# Fitting a nanobody to the helices of an Hpt domain

The target, an Hpt domain-containing protein from a Chloroflexota bacterium: MPLDHSALEKYREFMGEDADAFIADLVQTFLTSAPKALEEMKTLLASEKRAEFVRAAHTLKSNSATVGANELRQLCEMMERQGNTVDAAALGTLLAQAVQEYQQAQNDLKALLGK

The starting nanobody: QVQLVESGGGSVQAGGSLRLSCAASGNTSSLGYVGWFRQAPGKEREGVAALYPSGGHAYYADSVKGRFTVSLDNAKNTVYLQMNSLKPEDTALYYCAANRNVLSGNIFGPEAYDYWGQGTQVTVSA

The two are predicted to dock like this:
């Protein structure tokens, strides 16, 4: 599923002449933080630190929604809801899918910034 | 693990200036953006300014644009709010707030922030 451009475009109404800079700030921060969050989640799952895993999934869900990465957001929501109840193999499968969806979101966001 | 302490509040006549400080301590390396909020008696807490440290840009509510300036001193882990041309309507308890790697569509919304200071009072007399 491609990037939801309406998520970022709504900031043009709020930010006026600051909109381009604000959108670039949001996107650049996401591109820096999301891969670190995904790697942290791998470590937390391997250590069975489920509460911390759920918190990390919640944060990445919120950040994905902000930039319009809706497929990644949905996977993070599933991991958040299921993180204390399903086995490690099932969470590992969701996390692997989230890593793939992040790569798609990264490509789309870089294209949006003209990179 | 982050503590925020505001200072610099006080009383001033309309047209005057004040400079607020927000000193951050603890594990500050993972902070996203810092916001300044205010709450007048009987009103909801509202965002007035935000600084996005990774990009260096500052953003302002329309009611304070041109009068307030946010700045950062990285060496002191301190964010400042310079308030010029103060009006009685600026009277409020001022808070600084920070988040931990959470992006928000509403950087002026209190729900976007994880850590809060105790507040410092600003009173502007006519």
């Amino acid at each position: 599923m491609p990037l939801d451009h309406s998520a970022l475009e709504k900031y043009r109404e709020f930010m006026g002449e600051d909109a381009d800079a604000f959108i670039a700030d949001l996107v650049q921060t996401f591109l820096t933080s999301a891969p670190k969050a995904l790697e942290e989640m791998k470590t937390l799952l391997a250590s069975e630190k489920r509460a911390e895993f759920v918190r990390a999934a919640h944060t990445l869900k919120s950040n994905s929604a902000t930039v319009g990465a809706n497929e990644l957001r949905q996977l993070c929501e599933m991991m958040e809801r299921q993180g204390n109840t399903v086995d490690a193999a099932a969470l590992g499968t969701l996390l692997a899918q989230a890593v793939q969806e992040y790569q798609q979101a990264q490509n789309d966001l870089k294209a949006l910034l003209g990179k | 693990q982050v503590q925020l302490v505001e200072s610099g509040g006080g009383s001033v006549q309309a047209g005057g200036s004040l400079r607020l400080s927000c000193a951050a301590s603890g594990n500050t390396s993972s902070l996203g953006y810092v916001g300044w909020f205010r709450q007048a008696p009987g009103k909801e807490r509202e965002g007035v300014a935000a600084l996005y440290p990774s990009g260096g840009h500052a953003y302002y509510a329309d009611s304070v644009k041109g009068r307030f300036t946010v700045s950062l001193d990285n060496a002191k882990n301190t964010v400042y709010l310079q308030m010029n041309s103060l009006k009685p309507e600026d009277t409020a308890l001022y808070y600084c707030a920070a988040n931990r790697n959470v992006l928000s569509g509403n950087i002026f919304g209190p729900e976007a922030y994880d850590y809060w200071g105790q507040g410092t009072q600003v009173t502007v007399s006519a």

The site lay on the target's helices. It mixed nonpolar and aromatic side chains, including Tyr11, Phe14, Met15, Phe22, Leu26 and Phe30, with acidic Asp18 and Asp25 and polar Thr29, Asn63 and Thr66. However plausible, all structures and binding effects here were computed rather than measured.

Each mutant was made from the working design, the best nanobody so far, and compared with it. Numbering is sequential along each chain and follows no antibody scheme.

## The CDR2 and CDR3 loops

In predicted binding, the Ser104Asn and Ile107Tyr mutant was impaired. Neither it nor the starting nanobody could be placed reliably on the target, so no contacts could explain the effect of these CDR3 substitutions. The starting sequence remained the working design.

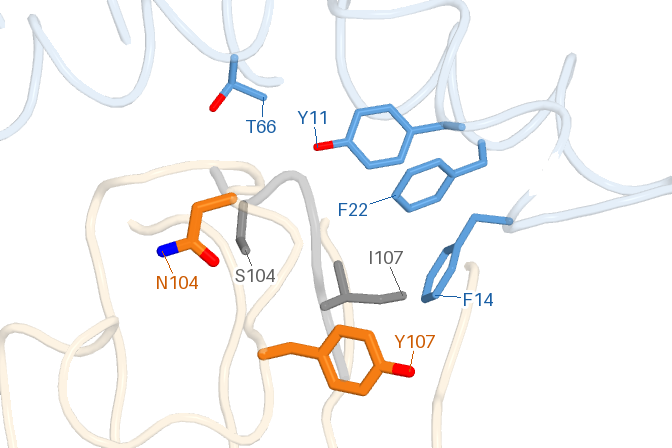
Ser104Asn and Ile107Tyr with target Tyr11, Phe14, Phe22 and Thr66, with old side chains in gray, new ones in orange and target residues in blue. The close-ups each come from a single predicted structure, whose polar contacts are dashed; the description keeps to bonds found in a majority of the models.

Per the model, Ser54Lys, Val102Ile and Ile107Met probably enhanced recognition of the target. A credible complex emerged, with the binder's Ile102 against target Asp25 and Leu26, while Lys54 grazed target Asp25 and Met107 grazed target Tyr11. Isoleucine's extra carbon may have filled space along the helix, though its effect was not isolated. All three were carried forward.

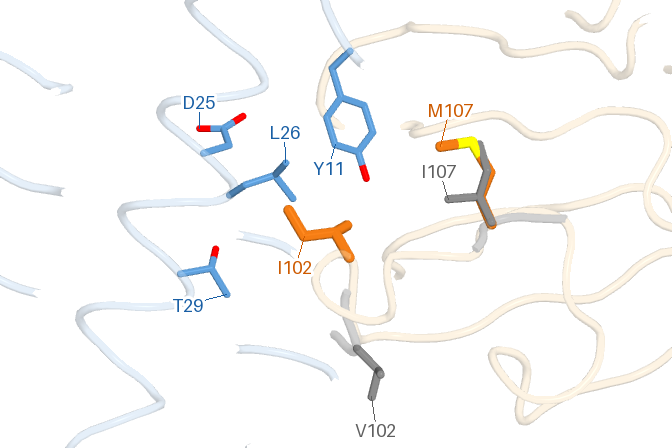
Val102Ile and Ile107Met with target Tyr11, Asp25, Leu26 and Thr29, the old binder superimposed on the new pose.

The Asn101Arg and Ser104Tyr mutant was weighed against the working design, and its predicted binding was judged far worse. Asn101 had hydrogen-bonded to target Asn63, and Ser104 had brushed target Ser62, Asn63 and Thr66. The mutant had no dependable placement, perhaps because the larger side chains crowded this patch, and it was dropped.

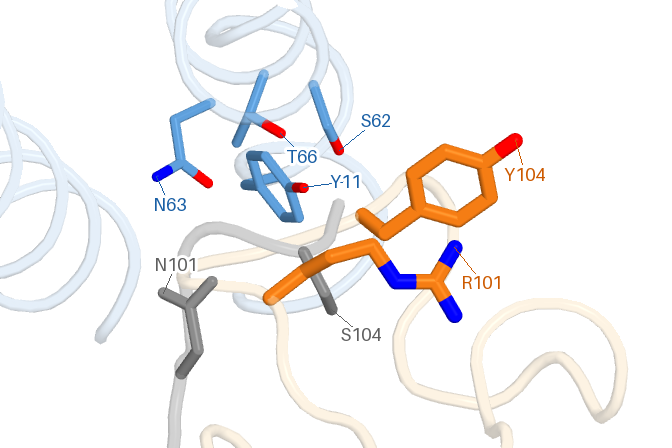
Ser104Tyr and Asn101Arg with target Tyr11, Ser62, Asn63 and Thr66.

Modelled binding by the Gly55Leu, Asn99Met and Ser104Lys mutant surpassed that of the working design. Where glycine had made no lasting contact, Leu55 lay against target Asp18, Ala21 and Phe22, and neighbouring Lys54 now rested on target Asp25. Neither Met99 nor Lys104 engaged the target consistently, so extra buried surface at CDR2 was a plausible explanation. All three were kept.

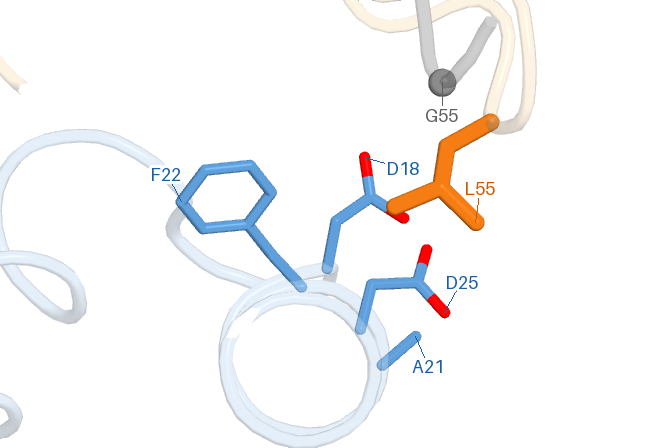
Gly55Leu with target Asp18, Ala21, Phe22 and Asp25.

## Along the target helix from Asp18 to Phe30

Binding-wise, the Tyr33Asn, Tyr52Arg and Leu103Gln mutant was predicted to be severely impaired. Both tyrosines had leaned on target Phe22. Leu103 had nestled among target Leu26, Thr29, Phe30, Asn63 and Thr66, with a backbone hydrogen bond to the last. The mutant sat differently: Asn33 lost contact, and polar Gln103 only skimmed the surface. Arg52 formed a salt bridge with target Asp25 and a hydrogen bond to target Thr29, apparently too little to repay the lost nonpolar packing. The working design stood.

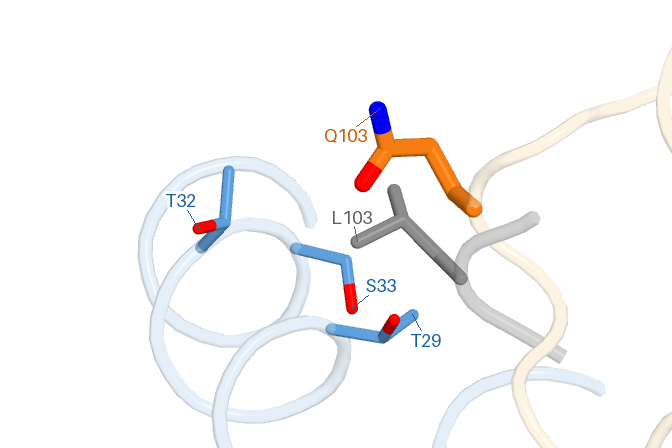
Leu103Gln with target Thr29, Thr32 and Ser33, the old binder superimposed on the new pose.

According to the model, Leu55Glu, Ile102Phe and Leu103Ile probably weakened recognition greatly. No reliable complex remained, and the mutant was discarded. Any of the three could have contributed: glutamate brought negative charge toward target Asp18, phenylalanine needed more room beside target Asp25 and Leu26, and isoleucine branched closer to the backbone than the well-seated Leu103.

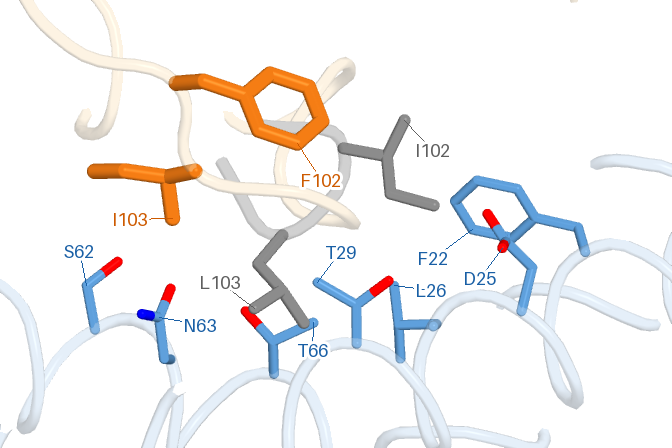
Leu103Ile and Ile102Phe with target Phe22, Asp25, Leu26, Thr29, Asn63 and Thr66.

Set against the working design, the Tyr33Phe and His57Ser mutant was judged better in computed binding. Phe33 still met target Phe22, so that contact needed no hydroxyl. Ser57 gave up histidine's packing against target Met15 but kept a hydrogen bond to target Asp18. The binder's Tyr59 gained its own bond to that aspartate, and Ile102 reached target Phe22, suggesting that smaller side chains let others settle in. Both substitutions were adopted.

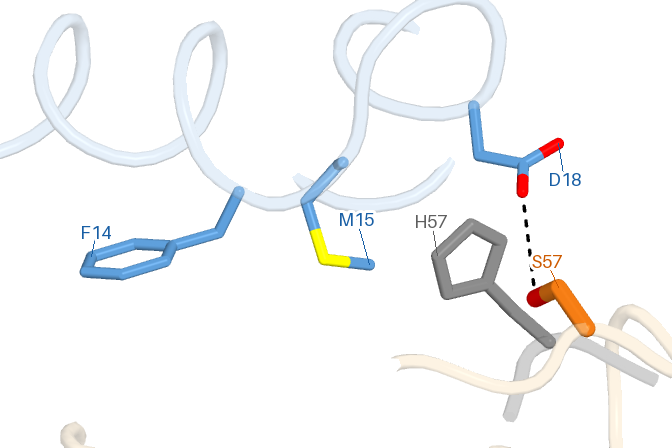
His57Ser with target Phe14, Met15 and Asp18.

Predicted binding by the Phe33Ile, Tyr52Leu and Lys54His mutant trailed that of the working design. Positions 33 and 52 both let go of target Phe22, while target Asp25 lost its hydrogen bond from Tyr52 and its salt bridge with Lys54. The nanobody shifted, bringing its Leu55 and Ser57 onto that aspartate, apparently without making up the loss. None of the three was retained.

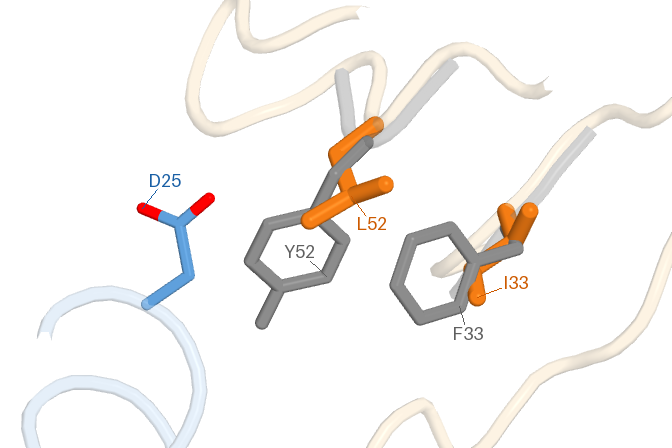
Tyr52Leu and Phe33Ile with target Asp25, the old binder superimposed on the new pose.

In modelled binding, the Phe33Ser, Tyr52His and Leu103Met mutant was badly impaired. It could not be positioned with confidence and was set aside. Serine and histidine offered less nonpolar surface than the rings that had covered target Phe22, and flexible, unbranched methionine may have copied leucine's fit beside target Leu26 and Phe30 poorly.

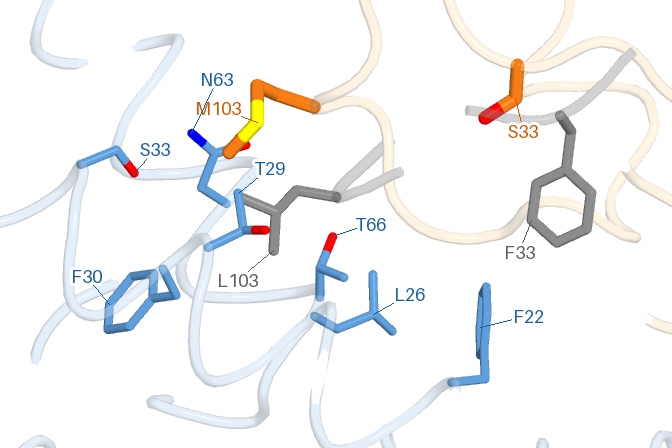
Leu103Met and Phe33Ser with target Phe22, Leu26, Thr29, Phe30, Asn63 and Thr66.

## The target's Phe14 edge and the centre of the site

Per the model, Tyr59Leu and Asn106Tyr probably left recognition intact. Leu59 preserved the packing against target Phe14 and Met15 but lacked tyrosine's hydrogen bond to target Asp18, which therefore seemed dispensable. Position 106 made no persistent contact with either side chain. With no clear gain, the working design stayed.

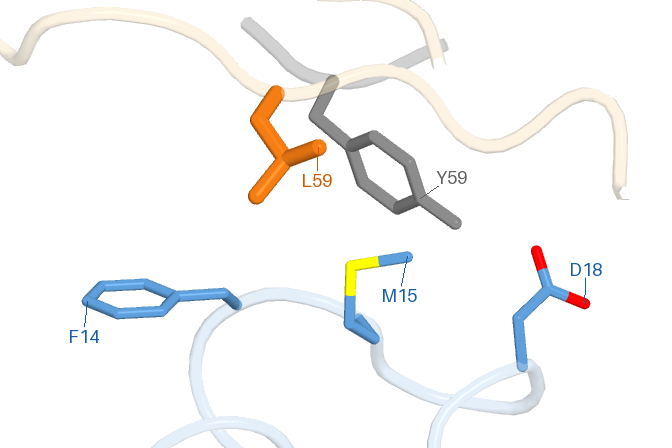
Tyr59Leu with target Phe14, Met15 and Asp18.

The Tyr52Glu and Leu103Tyr mutant was compared with the working design, and its expected binding was far worse. It had no trustworthy pose and was rejected. Glutamate put a like charge where Tyr52 had hydrogen-bonded to target Asp25, and tyrosine may have been too bulky for leucine's place between target Leu26 and Asn63.

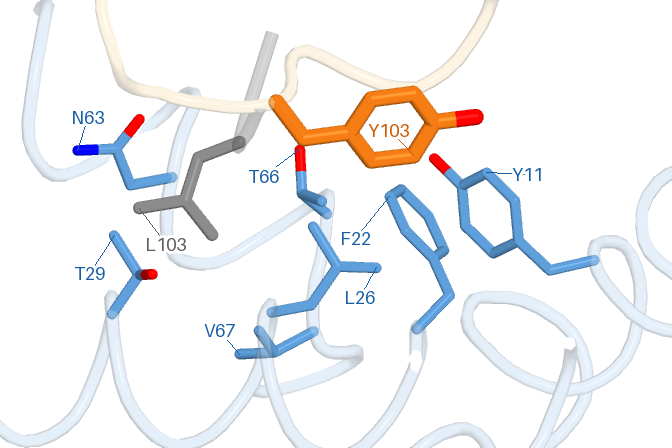
Leu103Tyr with target Leu26, Thr29, Asn63, Thr66 and Val67, the mutant superimposed on the earlier design's pose.

Computed binding by the Ser57His, Tyr59Ile and Ile102Leu mutant resembled that of the working design. His57 kept the bond to target Asp18, added one to the backbone of target Phe14 and touched target Met15, whereas Ile59 held only target Phe14. Gains and losses may have cancelled. Leu102 met the same target residues as isoleucine had. The working design was unchanged.

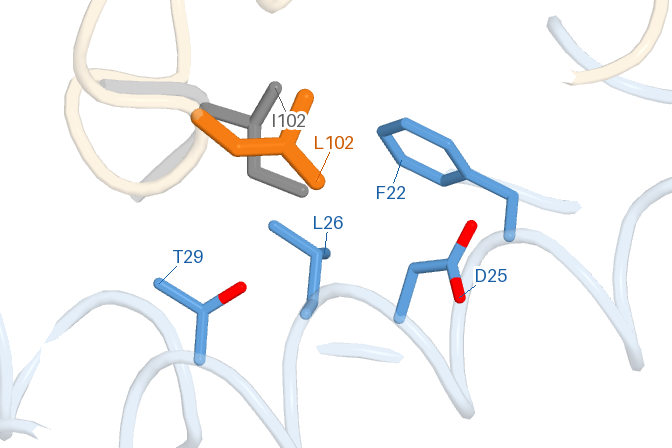
Ile102Leu with target Phe22, Asp25, Leu26 and Thr29.

Binding-wise, the Phe33Ile, Ser57Thr and Tyr59Gly mutant was predicted to be about the same. Ile33 still reached target Phe22, Thr57 traded a hydrogen bond for packing against target Asp18, and Gly59 scarcely met target Phe14 and Met15. The binder's Leu55 and Ile102 lost some packing, but its Met107 reached target Phe22, and its Tyr60 and Lys65 hydrogen-bonded to the target backbone at Phe14 and Glu13, respectively. These contacts perhaps compensated. The mutant was not carried forward.

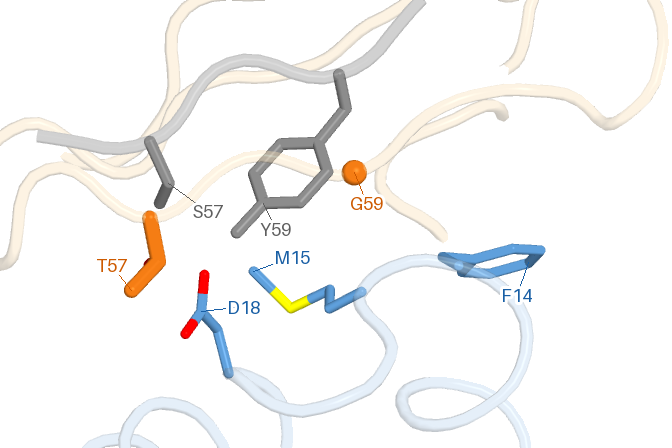
Tyr59Gly and Ser57Thr with target Phe14, Met15 and Asp18.

## Contact residues and their loop neighbours

The model indicated that Pro53Val, Asn101Asp and Gly105Ala probably enhanced recognition. Gly105 had only grazed target Tyr11, whereas Ala105 made a backbone hydrogen bond to it and rested on target Thr66, possibly because alanine restricted the loop. The binder's Met107 and Phe108 gained packing against target Met15 and Phe14, respectively, although Leu55 left target Phe22. Val53 had no stable contact, and Asp101 merely brushed target Thr29. All three entered the working design.

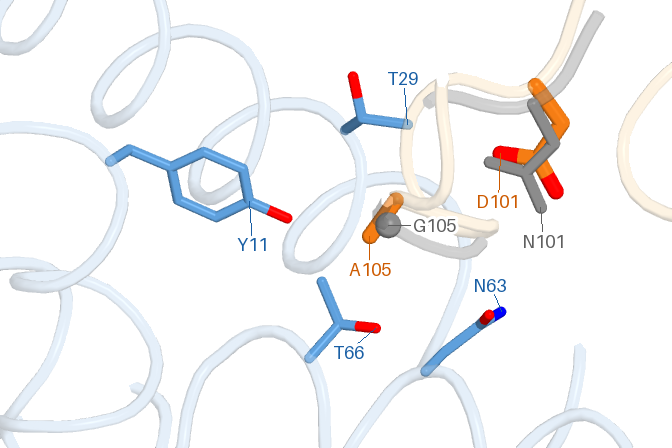
Gly105Ala and Asn101Asp with target Tyr11, Thr29, Asn63 and Thr66.

The Asp101Asn and Ile102Leu mutant was assessed against this working design, and its predicted binding was worse. Leu102 lost target Leu26, Lys54 lost its packing against target Asp25, and Ala105 left target Thr66. Because leucine had been tolerated earlier, the change at 101 may have mattered, though its faint contact with target Thr29 was unaltered and offered no explanation. Neither was kept.

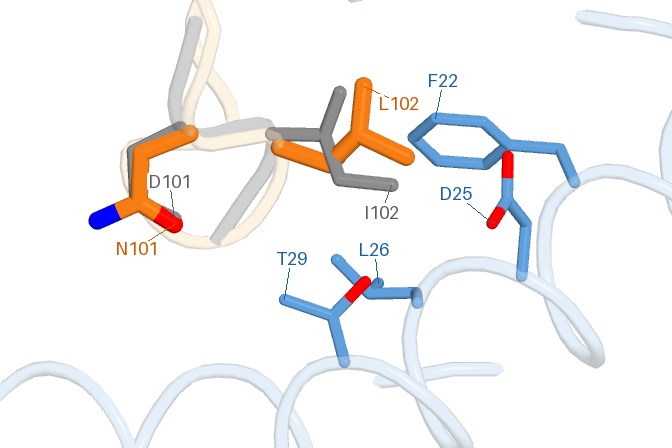
Ile102Leu and Asp101Asn with target Phe22, Asp25, Leu26 and Thr29.

Expected binding by the Tyr59Trp, Ile102Pro and Leu103Asp mutant fell far behind that of the working design. No convincing complex formed, and it was dropped. Aspartate would be costly to bury against target Leu26 and Phe30, and proline may have distorted CDR3. The effect of a larger ring beside target Phe14 could not be separated.

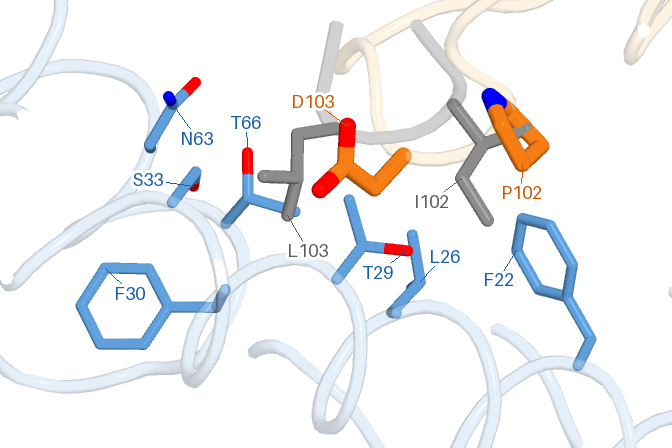
Leu103Asp and Ile102Pro with target Phe22, Leu26, Thr29, Phe30 and Thr66, the mutant superimposed on the earlier design's pose.

In computed binding, the Tyr52Gln, Leu55Pro and Leu103Glu mutant was greatly impaired. It too lacked a reliable placement and was discarded. It removed a ring from beside target Phe22, constrained the CDR2 backbone near target Asp18 and put a charge in leucine's largely nonpolar seat, each a plausible cause.

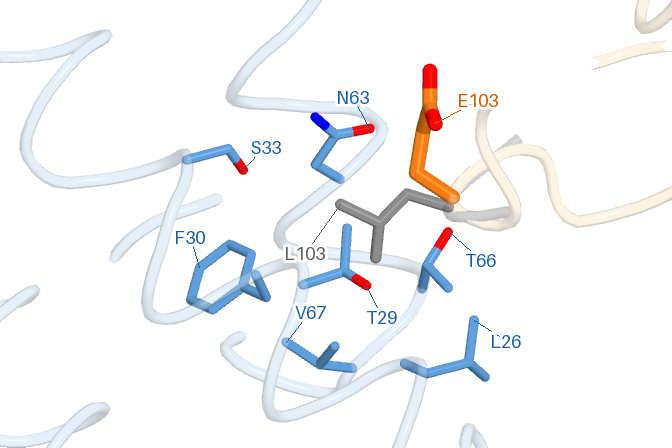
Leu103Glu with target Leu26, Thr29, Phe30, Asn63 and Thr66, the mutant superimposed on the earlier design's pose.

Per the model, Gly32Pro and Gly56Ala probably improved recognition. Neither position held a steady contact before or after. Elsewhere, Tyr52 gained a hydrogen bond to the backbone of target Ala21 and Ile102 reached target Thr29, while Ala105 lost its packing against target Thr66. Replacing flexible glycines may have helped CDR1 and CDR2 hold their bound shapes. Both were kept.

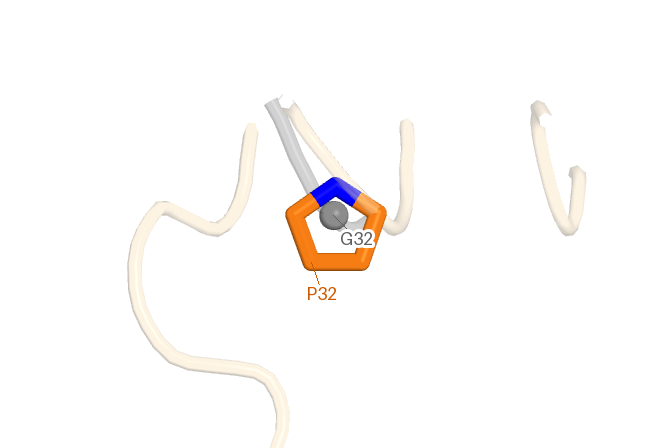
Gly32Pro, with no target residue near enough to be drawn.

## The whole interface

That last mutant was the best design overall, with a confidently modelled interface and far better predicted binding than the start.

Its sequence: QVQLVESGGGSVQAGGSLRLSCAASGNTSSLPFVGWFRQAPGKEREGVAALYVKLASAYYADSVKGRFTVSLDNAKNTVYLQMNSLKPEDTALYYCAAMRDILKANMFGPEAYDYWGQGTQVTVSA

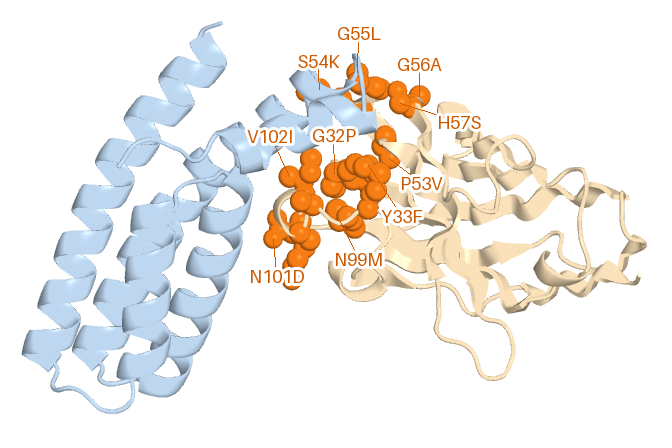
The final complex, with the target in pale blue, the binder in pale orange and side chains that differ from the start as orange spheres.

The predictions favored aliphatic side chains in CDR3: Ile102 across target Phe22, Asp25, Leu26 and Thr29, and Leu103 among target Leu26, Thr29, Phe30 and Asn63, with its backbone bonded to target Thr66. Every mutant that replaced Leu103 fared far worse, even with isoleucine or methionine, although each also carried other substitutions.

Around target Phe22 they favored the rings of Phe33 and Tyr52, though isoleucine at 33 was tolerated in one combination. The target's acids were met by complementary partners, Asp25 by Tyr52 and positively charged Lys54, and Asp18 by the hydrogen-bond donors Ser57 and Tyr59, with Leu55 packed alongside. Positions 57 and 59 accepted varied replacements. Nonpolar Met107 and Phe108 covered the target's Phe14 and Met15 edge, and small Ala105 offered its backbone to target Tyr11.

Overall, the predictions favored combinations that replaced loop glycines with less flexible residues, even away from direct contact. They disfavored those that removed Tyr52, put acids at binder positions 52, 55 or 103, or introduced aromatic bulk at binder positions 102 to 104.